Side-chain swaps in a nanobody against an HpcH/HpaI aldolase/citrate lyase domain-containing protein

The target is an HpcH/HpaI aldolase/citrate lyase domain-containing protein: MAELRPNLEKRKLNEGKIVSVAMGPITGDLIEIFSQLDFDAIWLEAEHGPVDFADIPDLTRACDVWGKTSIVRVNRVNTGDIYRTLDSGAMGICVPHVNTAAEARAVVDAAKFGPIGHRGMYTSRHGIGVKDYVKKANEETLISIIIEDVEAINNLSEILETDHIDAFFVAPRGPRSKYGSYWRD

The starting nanobody, numbered sequentially rather than by an antibody scheme: QVQLVESGGGSVQAGGSLRLSCAASGTTDSIFLMGWFRQAPGKEREGVAALLPDIGFAYYADSVKGRFTVSLDNAKNTVYLQMNSLKPEDTALYYCAASSSFIIMRLRPSNFDYWGQGTQVTVSA

Predicted complex (target, then binder):
């Protein structure tokens, strides 16, 4: 009987601890080299980088071997991109361009199994041989989103009230420039 | 580096009001998030409220919504916590906190990098 790999980054965050993430284009060999450094997690870039679904199983295996939490930034709010990424072995996801509470809920719905969401069960690499995988996965999967468009500012309160999101990244690009214009004197 | 100094704590009877102040100094233009936390004896530190200074957006713990208000004085780099309709269960050491990271994890202590020394609030029945 296999045990589900715990998401050590999520657990450190829940304990009030600082976590560190290594970023950049990563191959399995680079992940092994980077793993000599004292990072908690590895960022796998599928929005602005070359990581594709075919790459994820191997890259996340390299993370697993070296005890690093894998986080994949997917391209958009898209149900298929989210659950395929998780099924391929990502321990967490980051979804860009989330602008509404409905979109934030759609991310949760795609990433979590019932009763939390509607992620479908077929084959998940981390679930092989794991008893009660659906329940355990809902506890370990890390969900993060990026608030980076002006539209999201108007909906920020409702977005932040969305349950089951672990972190809300606020990108300084567009929203900060326009915020300074709108809310300062 | 950011330094935070709280003031305004004290004793008050239930139903009363207090206003806490948090003066920030140092590299204050790097602050993304300001927050208020509290810790009662024998309990864990809990989040009370937070504010994004750049846009004036504030959010609150359910236990204080409608009673507490966070506000900002940009000219003085000072954040205030107005506490109204105080209850004995609000008795705690109140801490100001700040973060330069562009991340919101609601009112979790791990969201914040800088901490003040605290100011005591005591609410008597």

All structures and binding effects described here are predicted by computer, and none has been measured in a laboratory.

Problem: In the binder's CDR3, S110 hydrogen-bonds to the backbone of target L13 and rests against target G16 and K17. What does S110->E do?

Solution: Predicted affinity decreases sharply, so the starting design remains the incumbent. E110 keeps only the G16 contact, and several contacts shift elsewhere. A small hydroxyl probably fits against this stretch of backbone better than a long, charged side chain.

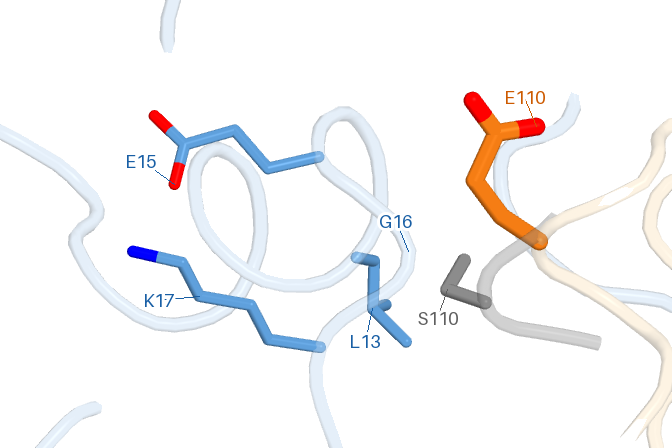
S110->E beside target L13, E15, G16 and K17, with the old side chain gray, the new one orange and target residues blue. Here and below, any dashes link polar atoms that lie close in one sampled model; the description keeps to bonds found in a majority of the models.

Problem: Binder S100, also in CDR3, has no steady contact with the target. How does S100->E fare?

Solution: Predicted affinity is about the same, and the incumbent stays. E100 does not engage the target either, which may explain the tolerance. The salt bridge from binder D54 to target R176 disappears at no evident cost.

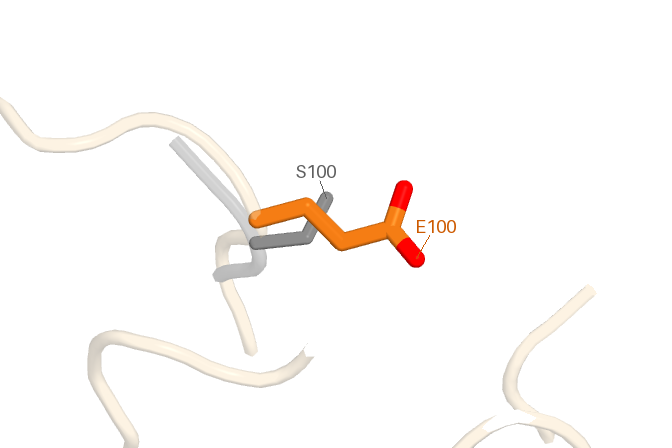
S100->E, with no target residue near enough to show.

Problem: I55 in the binder's CDR2 only grazes target L156. What follows from I55->F?

Solution: The swap is expected to make little difference and is not kept. F55 lies against target L156, V170, R173 and W183, while binder D54 loses its salt bridge and binder R106 its hydrogen bond to the backbone of target I165. Gains and losses may cancel.

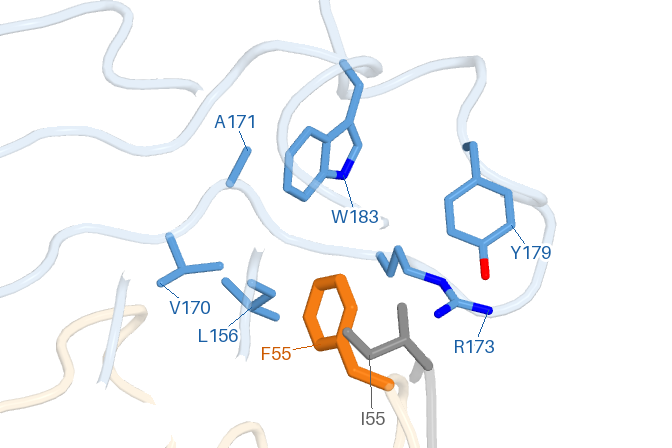
I55->F among target L156, V170, A171, R173, Y179 and W183.

Problem: Binder I55 brushes target L156, and I103 in CDR3 sits against target F169. What happens with I55->T and I103->A together?

Solution: The pair is expected to hurt badly and is dropped. The variant cannot be placed reliably on the target, so its contacts are unknown. Alanine may be too short to cover F169, but neither swap is tested alone.

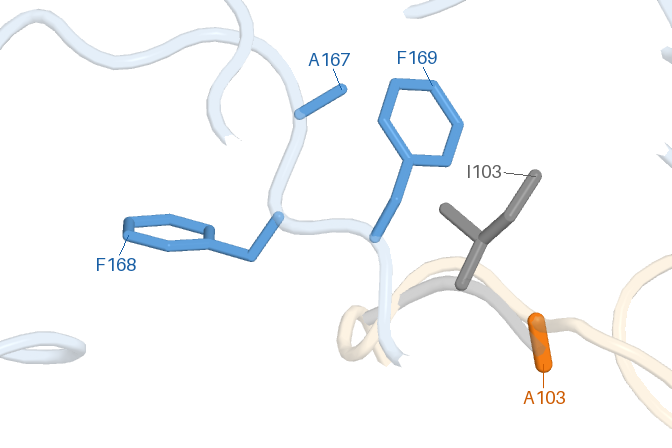
I103->A near target A167, F168 and F169.

Problem: F57 in the binder's CDR2 covers the target's helical residues L156, S157 and L160, and R108 in CDR3 hydrogen-bonds to target N14. What is the effect of F57->K with R108->Y?

Solution: There is a large decrease in predicted affinity, and the incumbent stands. No dependable binding arrangement emerges. A charge beside the leucines is a plausible cause, though the tyrosine could also contribute.

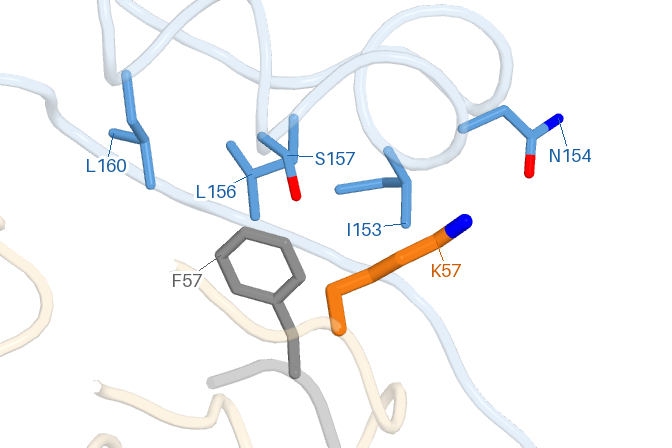
F57->K with target I153, N154, L156, S157 and L160.

Problem: From CDR3, binder R106 hydrogen-bonds to the backbone of target L160, T162 and I165 and leans on target F168. What does R106->S do?

Solution: Predicted affinity decreases steeply, and the swap is discarded. The variant's position on the target is uncertain. Serine probably lacks the reach and positive charge to engage the backbone carbonyls where this helix gives way to a loop.

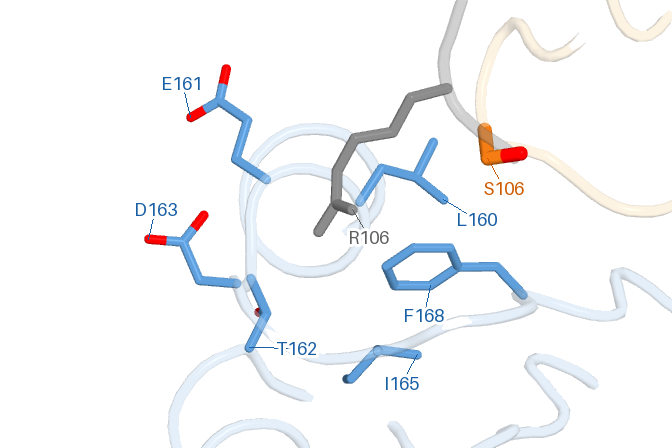
R106->S amid target L160, E161, T162, D163, I165 and F168.

Problem: Binder I55 makes only glancing contact with target L156. How does I55->M compare with the incumbent?

Solution: This swap is expected to hurt, so I55 stays. M55 reaches target V170, R173 and W183, and binder R106 loses its bond to target I165. Phenylalanine makes similar changes without a penalty, so the contacts do not clearly explain the decrease.

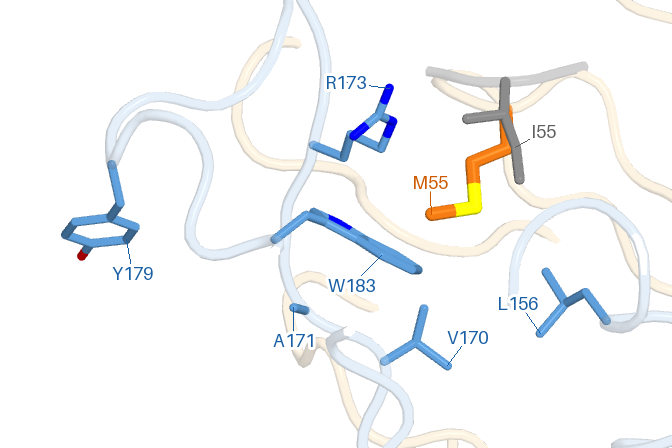
I55->M among target L156, V170, A171, R173, Y179 and W183.

Problem: I104 in the binder's CDR3 nestles against target L160, F168 and V170, and its backbone hydrogen-bonds to that of F168. What comes of I104->L?

Solution: Predicted affinity decreases, and the incumbent holds. L104 keeps the backbone bond and the L160 and V170 contacts but stops packing against F168; binder D54 also loses its salt bridge. Isoleucine branches closer to the backbone, which probably suits both this hydrophobic patch and pairing with the target's strand.

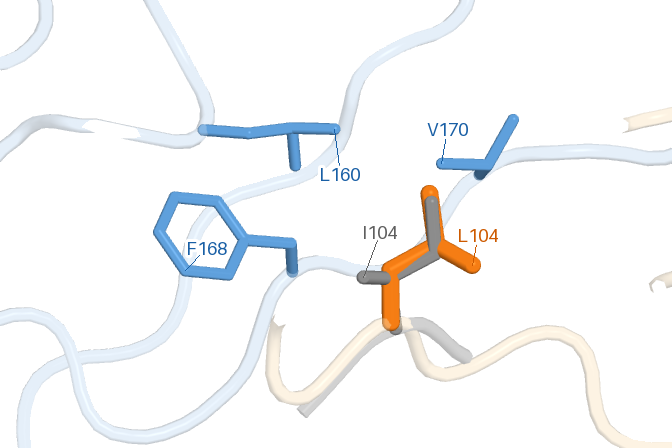
I104->L against target L160, F168 and V170.

Problem: The ring of binder F57 lies over target L156, S157 and L160. What does F57->H change?

Solution: Predicted affinity holds roughly level, and the swap is not adopted. H57 touches L156 and S157 but not L160, suggesting that this position need not reach L160.

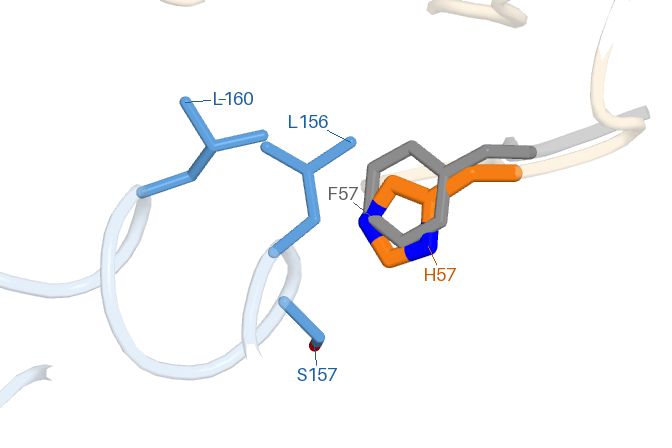
F57->H beside target L156, S157 and L160.

Problem: In CDR2, binder D54 forms a salt bridge with target R176, while binder F57 meets target L156, S157 and L160. How do D54->L and F57->D fare together?

Solution: They are expected to hurt severely, and neither is kept. No trustworthy complex is obtained. Other variants lose the salt bridge harmlessly, so a carboxylate beside the target's leucines is a reasonable suspect, but an effect of binder L54 cannot be excluded.

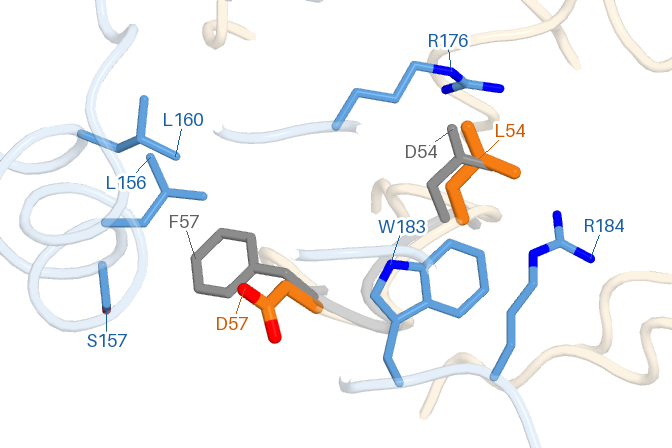
D54->L and F57->D laid onto the earlier design's pose, with target L156, S157, L160, R176, W183 and R184.

Problem: Binder R106 bonds to the backbone of target L160, T162 and I165 and contacts target F168. What is the result of R106->K?

Solution: Predicted affinity increases, and this variant becomes the incumbent. K106 retains the L160 and T162 bonds and the F168 contact, although the I165 bond and binder D54's salt bridge are gone. Unlike serine, lysine preserves a long, positive side chain, which the site seems to need. The contacts do not show why it outdoes arginine.

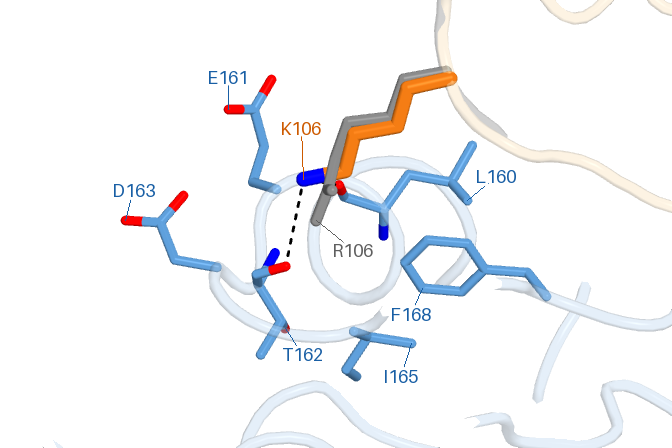
R106->K amid target L160, E161, T162, D163, I165 and F168.

Problem: Binder D54 now just skims target G174 and P175. F102 in CDR3 pairs backbone to backbone with target V170 and rests on target P172. What do D54->E and F102->N do?

Solution: Together they are expected to help, and both join K106 in the incumbent. E54 has no steady partner in this variant. N102 gives up P172 but keeps the backbone pairing and adds a side-chain hydrogen bond to the backbone of V170. The amide may secure the edge of the target's strand, though the gain cannot be assigned to either swap alone.

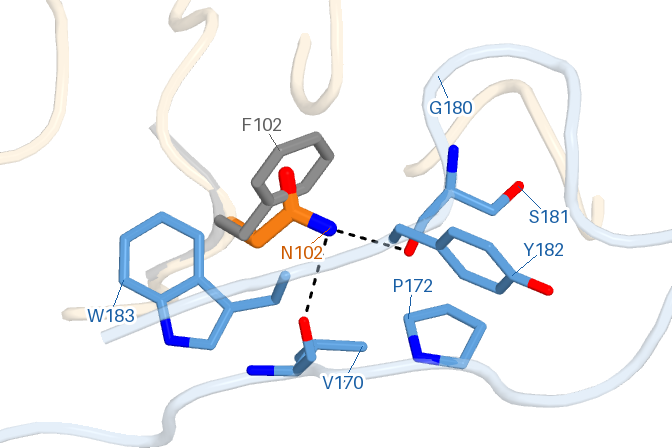
F102->N near target V170, P172, G180, S181, Y182 and W183.

Problem: Binder F57 still spans target L156, S157 and L160. What happens with F57->V?

Solution: An increase in predicted affinity carries V57 into the incumbent. It touches L156 and S157 but not L160, and binder R108 gains a hydrogen bond to the backbone of target D166. A compact nonpolar group may suit this helix better than a ring. Histidine touches the same residues without benefit, albeit in an earlier incumbent.

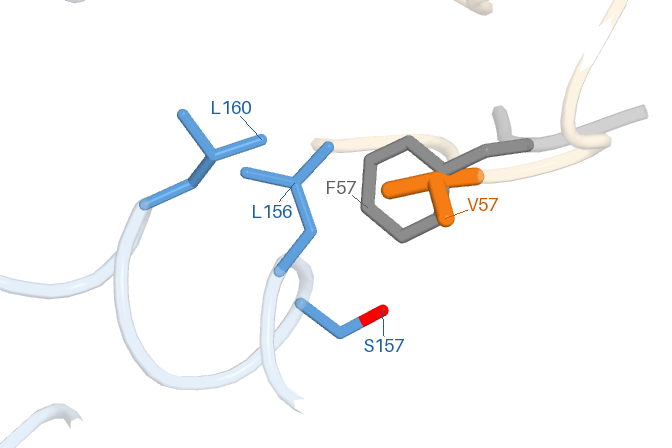
F57->V beside target L156, S157 and L160.

Problem: Binder R108 now hydrogen-bonds to target N14 and to the backbone of target D166, with which it also forms a salt bridge. What does R108->Q do?

Solution: Little changes in predicted affinity, and R108 is retained. Q108 only brushes target L13 and N14, and binder E54 loses a contact with target R173 that it makes in the incumbent. The arginine's polar bonds may bring little net gain, perhaps because water competes for them.

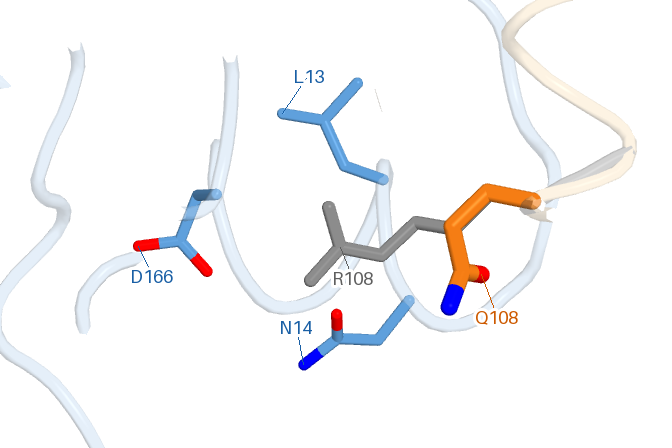
R108->Q with target L13, N14 and D166.

Problem: With binder R108 engaging target N14 and D166 as before, how does R108->N fare?

Solution: The swap is expected to be roughly neutral, leaving the incumbent in place. N108 bonds instead to the backbone of target L13, and the backbone of binder D29 gains a hydrogen bond to target R176. Position 108 appears to accept several polar side chains.

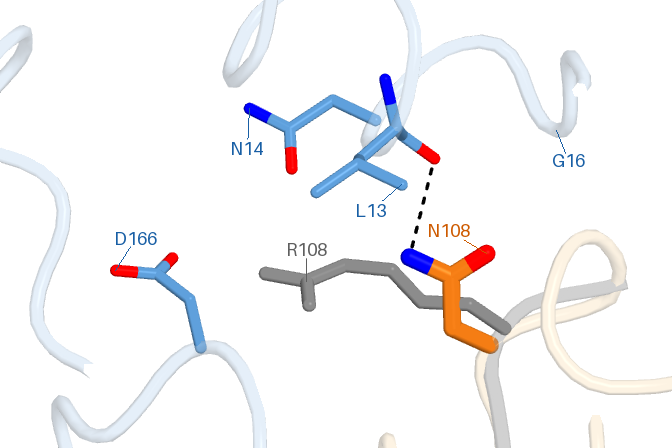
R108->N with target L13, N14, G16 and D166.

The best design overall carries D54->E, F57->V, F102->N and R106->K. Its interface is modelled with confidence, and its predicted affinity is far higher than that of the start.

Its sequence is: QVQLVESGGGSVQAGGSLRLSCAASGTTDSIFLMGWFRQAPGKEREGVAALLPEIGVAYYADSVKGRFTVSLDNAKNTVYLQMNSLKPEDTALYYCAASSSNIIMKLRPSNFDYWGQGTQVTVSA

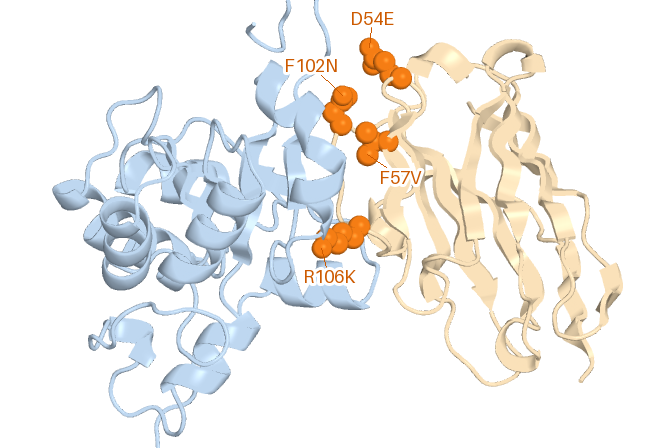
The whole final complex, with the target pale blue, the binder pale orange and side chains that differ from the start as orange spheres.

The predictions favor a binder whose CDR3 runs along the target's strand from A167 to V170, pairing backbones through binder positions 102 and 104. Binder 104 prefers isoleucine to leucine, and its nonpolar neighbors complete the packing: I103 on target F169, and M105 on target L13 and A167. Binder 106 calls for a long, positive side chain that reaches the backbone of target L160 and T162, with lysine the best of those tried. Serine suits binder 110, and asparagine at 102 is favored at least in company with E54.

In the binder's CDR2, the predictions favor a small nonpolar residue at 57 against target L156 and S157, while extra packing from 55 brings no gain. Binder 100 tolerates glutamate, and 108 tolerates glutamine or asparagine. The swaps to avoid in the binder are serine at 106, glutamate at 110, leucine at 104 and methionine at 55. Charge at 57 and alanine at 103 also look unfavorable, though that evidence comes only from paired swaps.